Engineer: The target is an alginate lyase 2 domain-containing protein.

Target sequence: MQSFGNVTANGKIYLYPALPPADRLWVDENQHVHYWCSVQDDAAGTSQYPRTEGRQTLPGSSESFNWTPGSGRHAMAGRVRVQSAPSSGKVIIGQIHAVNAPNPFLMVTWWSGSVRIESRSSPLGLARTLLEKPVALAQTFEYSVQVDEGGELSVSLNELSANMAVGSGWKKFQFYFKAGAYVIDNKGKASEGGWVVYEEFEVVG

Starting minibinder: LDENKKYTIEITGEELKELLSALEKAKASEDKDKKKDMLDRITETLTGAIQFAIFGKGPFSDDDDDDDN

Folding the sequences together gives this model.
Amino acid sequence: MQSFGNVTANGKIYLYPALPPADRLWVDENQHVHYWCSVQDDAAGTSQYPRTEGRQTLPGSSESFNWTPGSGRHAMAGRVRVQSAPSSGKVIIGQIHAVNAPNPFLMVTWWSGSVRIESRSSPLGLARTLLEKPVALAQTFEYSVQVDEGGELSVSLNELSANMAVGSGWKKFQFYFKAGAYVIDNKGKASEGGWVVYEEFEVVG
Amino acid sequence: LDENKKYTIEITGEELKELLSALEKAKASEDKDKKKDMLDRITETLTGAIQFAIFGKGPFSDDDDDDDN
Repeated sequence: MQSFGNVTANGKIYLYPALPPADRLWVDENQHVHYWCSVQDDAAGTSQYPRTEGRQTLPGSSESFNWTPGSGRHAMAGRVRVQSAPSSGKVIIGQIHAVNAPNPFLMVTWWSGSVRIESRSSPLGLARTLLEKPVALAQTFEYSVQVDEGGELSVSLNELSANMAVGSGWKKFQFYFKAGAYVIDNKGKASEGGWVVYEEFEVVG
Repeated sequence: LDENKKYTIEITGEELKELLSALEKAKASEDKDKKKDMLDRITETLTGAIQFAIFGKGPFSDDDDDDDN
């Protein structure tokens, strides 16, 4: 949470040290971090779908932290569960996005009983599934994503792992991490949504 | 959206070939789940390109980056 000082929730952006309402982002007695996003929540900006999602910042700051792939080691890892999902069955729980790019470099998605880690070789390339594993609602799993000094992406999902080079189409972009509950649905009752619980979360670099 | 305005999308030849190949595979697929998955991937990619051309940012972009545009 310290490295994710800015949070979008219900169509608003909360800049560190401001927090969204406690029914969208809260820490429980076990220090698990809860993200809730209703399908009826407002979407931020020009987005079609709502989210409760943190954006990487300098630690304890509202200042955006962006990094050049290959300039150092940058990693995000979580021990996480999806407690509920919308009728579409799709919730994005983590991303590597690029400043001023049309599409994200990498997404970690719970979709209809599976977790996928997907990546694009270029900003308009199709997303390719790197890792996929069946994961039920409320079932805890672990994932990690890392871009190292050599420009290599390394991903893990429980016991599975994969590596690939960051494609040259990304060289002029800076990346940043996002994590939370990005609900790919906007139909249904207010009680329907994405409920994502991070039991552990770590950002390096 | 101004329907009379021209918008520019910059796409590489490799990206274009990949999209065309995926469209042909989706059209030919007899497996409903594989067809839907492929069409969803194509739609996601093109939605990002179109929204970026119109608004300067895609559907997954963080809005708090807007002071840079």

Analyst: All structures and binding changes here are computed predictions, not measurements.

Engineer: The first mutant is F55V with D64F. Binder F55, in helix 2, rests on target T46, while loop residue D64 hydrogen-bonds to target N6 and touches I13. What is the predicted effect on binding?

Analyst: None. V55 still meets target T46, and F64 lies against target N6, I13 and R55, perhaps offsetting the lost hydrogen bond. The starting design remains the template.

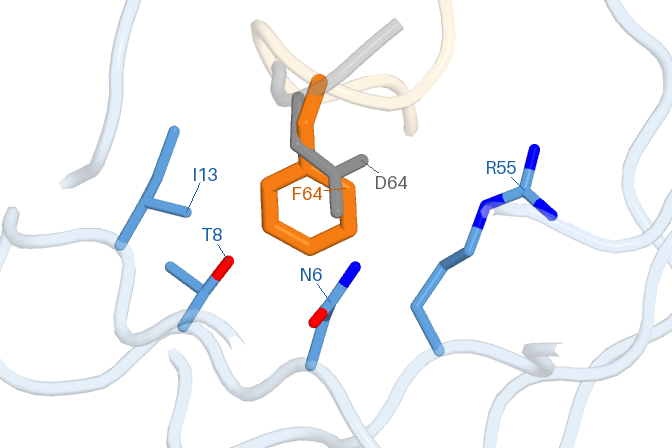
D64F near target N6, I13 and R55, with the old side chain gray, the new one orange and target residues blue. In every panel, a dashed line is a polar contact in that particular model; the description keeps to bonds found in a majority of the models.

Engineer: In the binder's loop, F60 nestles against target I92, P104, M107 and Y182, and D63 touches target A44. Would F60D with D63S leave binding unaffected?

Analyst: Essentially, by prediction, so neither is kept. D60 hydrogen-bonds to target Y182 and retains backbone bonds to R51 and K178, which may compensate for the missing ring. S63 grazes target I13.

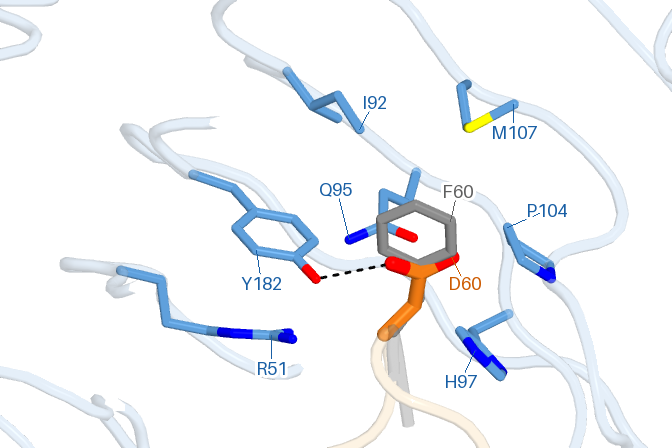
F60D among target R51, P104, M107 and Y182.

Engineer: Helix 1's E15 hydrogen-bonds to target S122 and the L124 backbone, and loop residue S61 bonds through its backbone to target R51 and H97. Should E15Q with S61M raise or lower binding?

Analyst: Lower it sharply, the model predicts. No reliable pose emerges, so contacts cannot explain the drop.

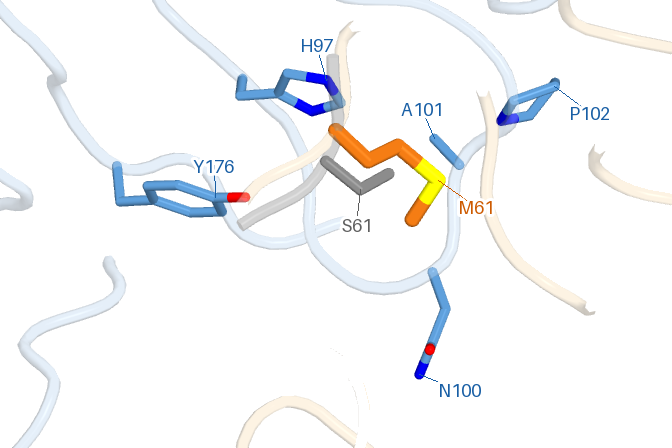
S61M beside target H97, N100 and Y176.

Engineer: E15L with F55L alters that same glutamate and the ring on target T46. Tighter, looser or the same?

Analyst: Far looser, as modelled. L15 touches target L124 and G125, but its side chain cannot hydrogen-bond, and L55 has no lasting contact. Losing the glutamate's bonds plausibly loosens helix 1, though either mutation could contribute.

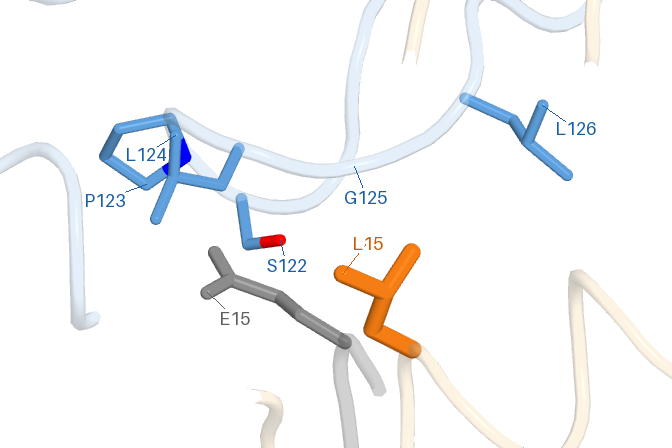
E15L beside target S122, L124 and G125.

Engineer: Helix 2's R41 forms a salt bridge with target E118 and hydrogen bonds to A127 and T129. Loop residue G58 skims target A101 and P102. A verdict on the predicted effect of R41V with G58W?

Analyst: Decline. V41 only leans on target L126 and A127, W58 finds no stable partner, and the binder shifts, losing backbone bonds from P59 and F60. Lost polar contacts or tryptophan's bulk could be responsible.

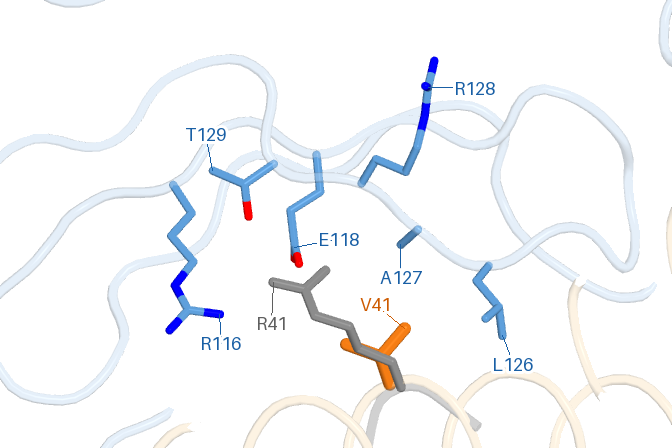
R41V near target E118, L126, A127 and T129.

Engineer: In the binder's loop, K57 brushes target T46 and D63 meets target A44. Is binding unaffected by K57R with D63S?

Analyst: Yes, little change is expected. R57 and S63 hardly reach the target. Binder D62 loses its salt bridge to target R55 while binder D65 gains one to target K178, possibly an even trade.

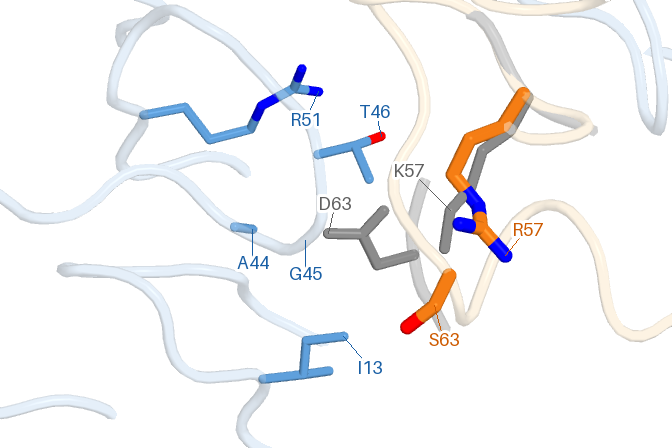
D63S and K57R near target I13, A44 and T46.

Engineer: Binder loop residue E10 grazes target L124. Would E10K, with D63T at the target A44 contact, raise or lower predicted binding?

Analyst: Most likely neither. K10 stays peripheral and T63 settles against target G45, suggesting that both positions tolerate these changes in charge. The template stands.

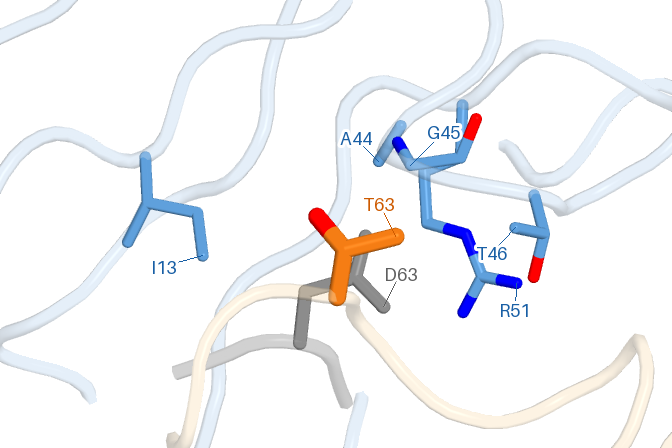
D63T beside target A44 and G45.

Engineer: In helix 2, T45 hydrogen-bonds to target N103 and R120 and touches L124, while G48 skims target P102 and N103. Your verdict on T45R with G48Q?

Analyst: Much looser predicted binding, with no dependable pose. Larger side chains may crowd this face of the helix, but that is only an inference.

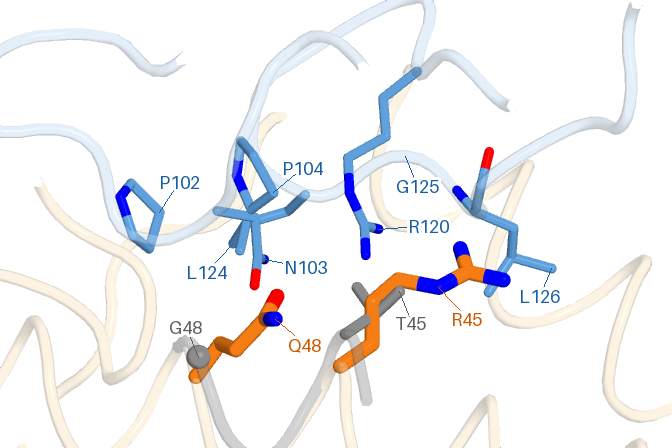
T45R and G48Q overlaid on the template's pose, near target P102, N103, R120 and L124.

Engineer: Helix 1's E18 lies against target L126 and bonds to its backbone, and binder F60 sits against target P104 and Y182. What is predicted for E18I with F60L?

Analyst: Decline, and a steep one. The mutant cannot be placed confidently. Isoleucine cannot make glutamate's hydrogen bond, a possible cause that is not separable from F60L.

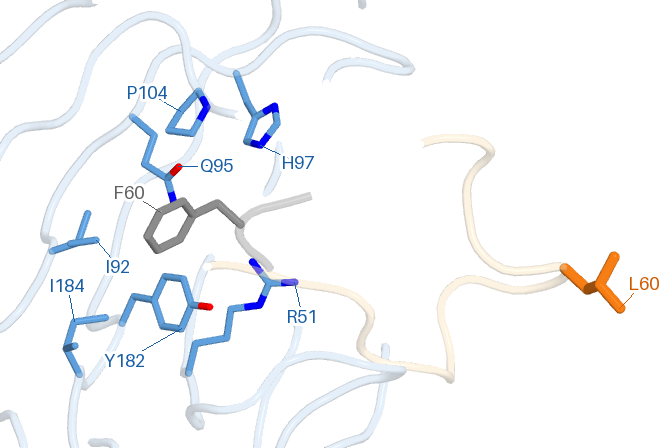
F60L overlaid on the template's pose, among target I92, P104 and Y182.

Engineer: E18L changes that glutamate too, and P59Y replaces a loop proline whose backbone bonds to target S47 and Y182. Is binding unaffected?

Analyst: No, it is predicted to fall greatly, again without a trustworthy pose. Both mutants with a hydrophobic residue 18 fare badly, hinting that the glutamate matters, though losing proline's rigidity could also hurt.

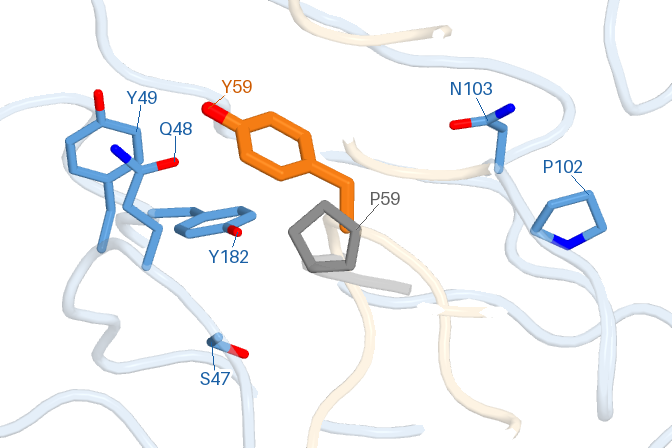
P59Y near target S47, Y49 and Y182.

Engineer: F60D with S61A replaces the ring against target P104 and Y182 and the serine bonded to target R51 and H97. Should binding rise or fall?

Analyst: Rise, by prediction, and this mutant becomes the template. D60 hydrogen-bonds to target Y182 while still touching P104 and M107. A61 keeps its backbone bonds and fits against target H97, and binder D63 gains a salt bridge to target R51. Since F60D was neutral alongside D63S, alanine's fit or retaining D63 may make the difference.

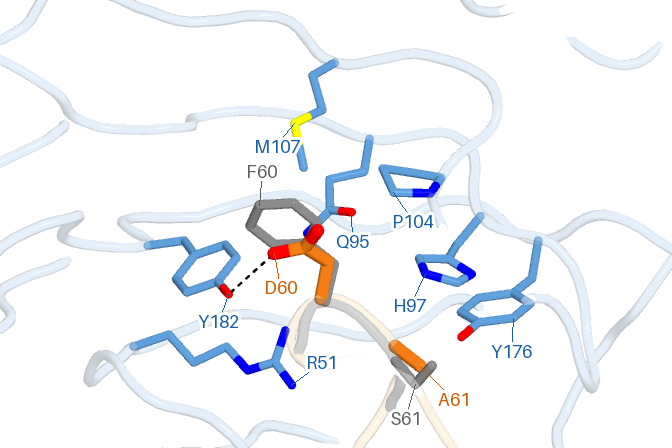
F60D and S61A among target R51, H97, P104 and Y182.

Engineer: Helix 1's E24 has no lasting target contact, and helix 2's Q51 brushes target T46. Is E24K with Q51T tighter, looser or the same?

Analyst: About the same, as computed, so neither carries forward. T51 rests on target T46, which also gains bonds from the binder's K57 and G58 backbones, apparently to little benefit.

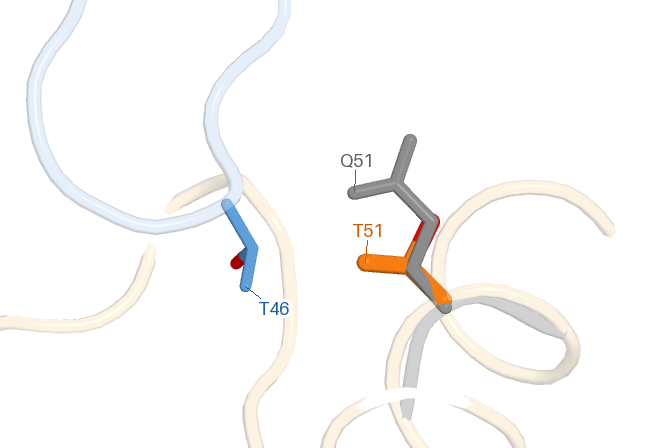
Q51T beside target T46.

Engineer: In helix 2, F52 covers target N100, A101 and P102, and F55 meets target T46. A verdict on the predicted effect of F52L with F55M?

Analyst: Decline, a large one. M55 keeps target T46, but L52 reaches only target P102, and the binder's loop loses bonds to target R51. Because F55V was tolerated, losing the F52 ring seems the likelier cause.

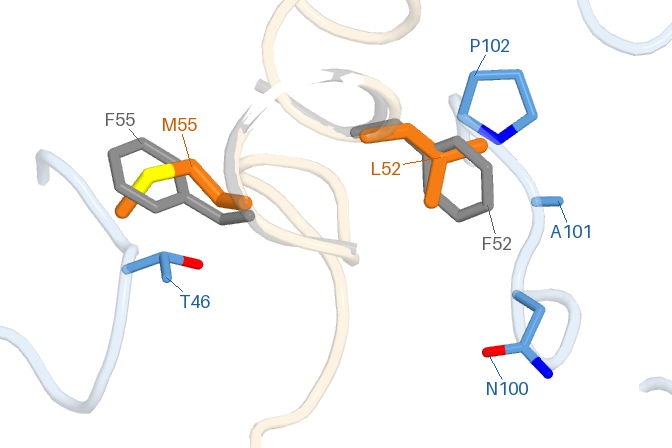
F52L and F55M near target T46, N100, A101 and P102.

Engineer: The template's D63 now bonds to target T8, pairs with R51 and touches I13 and A44. Binder D64 also touches target I13. Would D63P with D64S leave binding unaffected?

Analyst: No, predicted binding rises, making this the new template. P63 nestles among target T8, I13, A44 and R51, while S64 makes only glancing contact. Proline may fit and stiffen the loop, or shedding negative charge may help. The gain comes despite binder D62 losing its salt bridge to target R55 and nearing target E53.

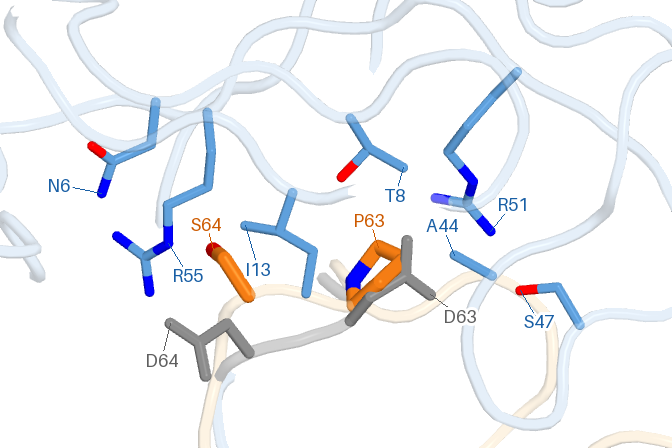
D63P and D64S near target T8, I13, A44 and R51.

Engineer: Neither helix 1's K25 nor the binder tail's D68 steadily contacts the target. Would K25A with D68N raise or lower binding?

Analyst: Neither is expected. Both replacements also stay unengaged, which probably explains it. The template is unchanged.

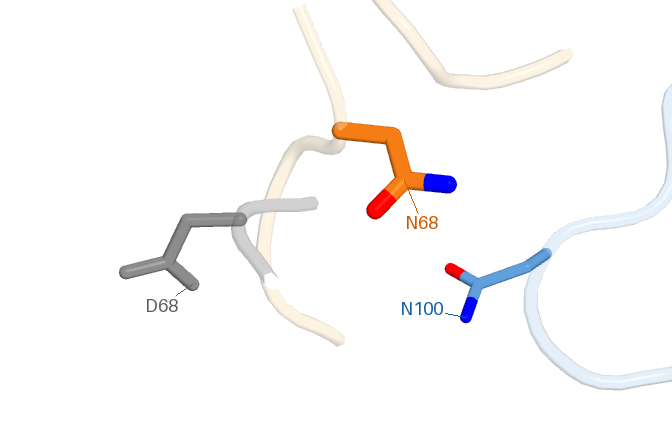
D68N with target N100.

Engineer: Helix 2's E44 forms a salt bridge with target K90. Loop residue D65 forms one with target R55 and hydrogen-bonds to Y176. Your verdict on E44L with D65W?

Analyst: Far looser, by prediction. L44 only skims target N103, M107 and R120, and W65 grazes target I13. Removing acidic partners from these basic target residues probably hurts, though each mutation's share is unknown.

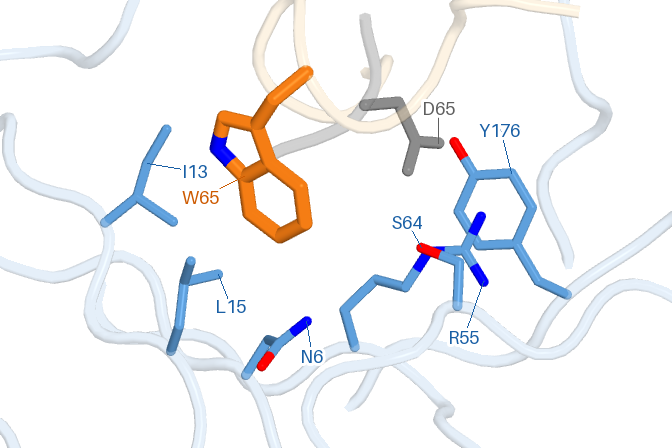
D65W near target I13, R55 and Y176.

Engineer: Which design comes out best overall?

Analyst: The one carrying F60D, S61A, D63P and D64S. It has a confidently modelled interface and is predicted to bind far better than the start.

Final sequence: LDENKKYTIEITGEELKELLSALEKAKASEDKDKKKDMLDRITETLTGAIQFAIFGKGPDADPSDDDDN

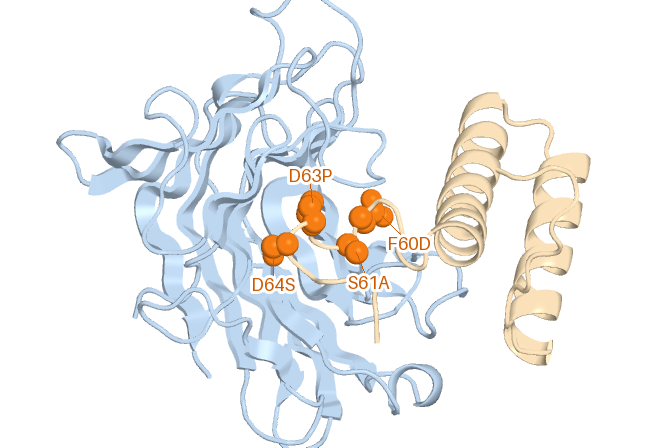
The final complex, with the target pale blue, the binder pale orange and side chains that differ from the start as orange spheres.

Engineer: What does this target want from a binder?

Analyst: The mutations come in pairs, so individual roles are inferred. On the helices, the predictions favor glutamates at binder positions 15 and 18 to hydrogen-bond with the target's S122 to L126 loop, R41 facing target E118, and E44 facing target K90. They also favor compact residues at 45 and 48 and an aromatic ring at 52 over target N100 to P102.

In the binder's loop, they favor keeping G58 and P59, with aspartate at 60 by target Y182, alanine at 61 against target H97, proline at 63 by target I13, serine at 64, and an acid at 65 for target R55. They argue against replacing the helices' charged anchors with hydrophobic residues, or adding bulk at binder positions 45, 48, 58 and 61.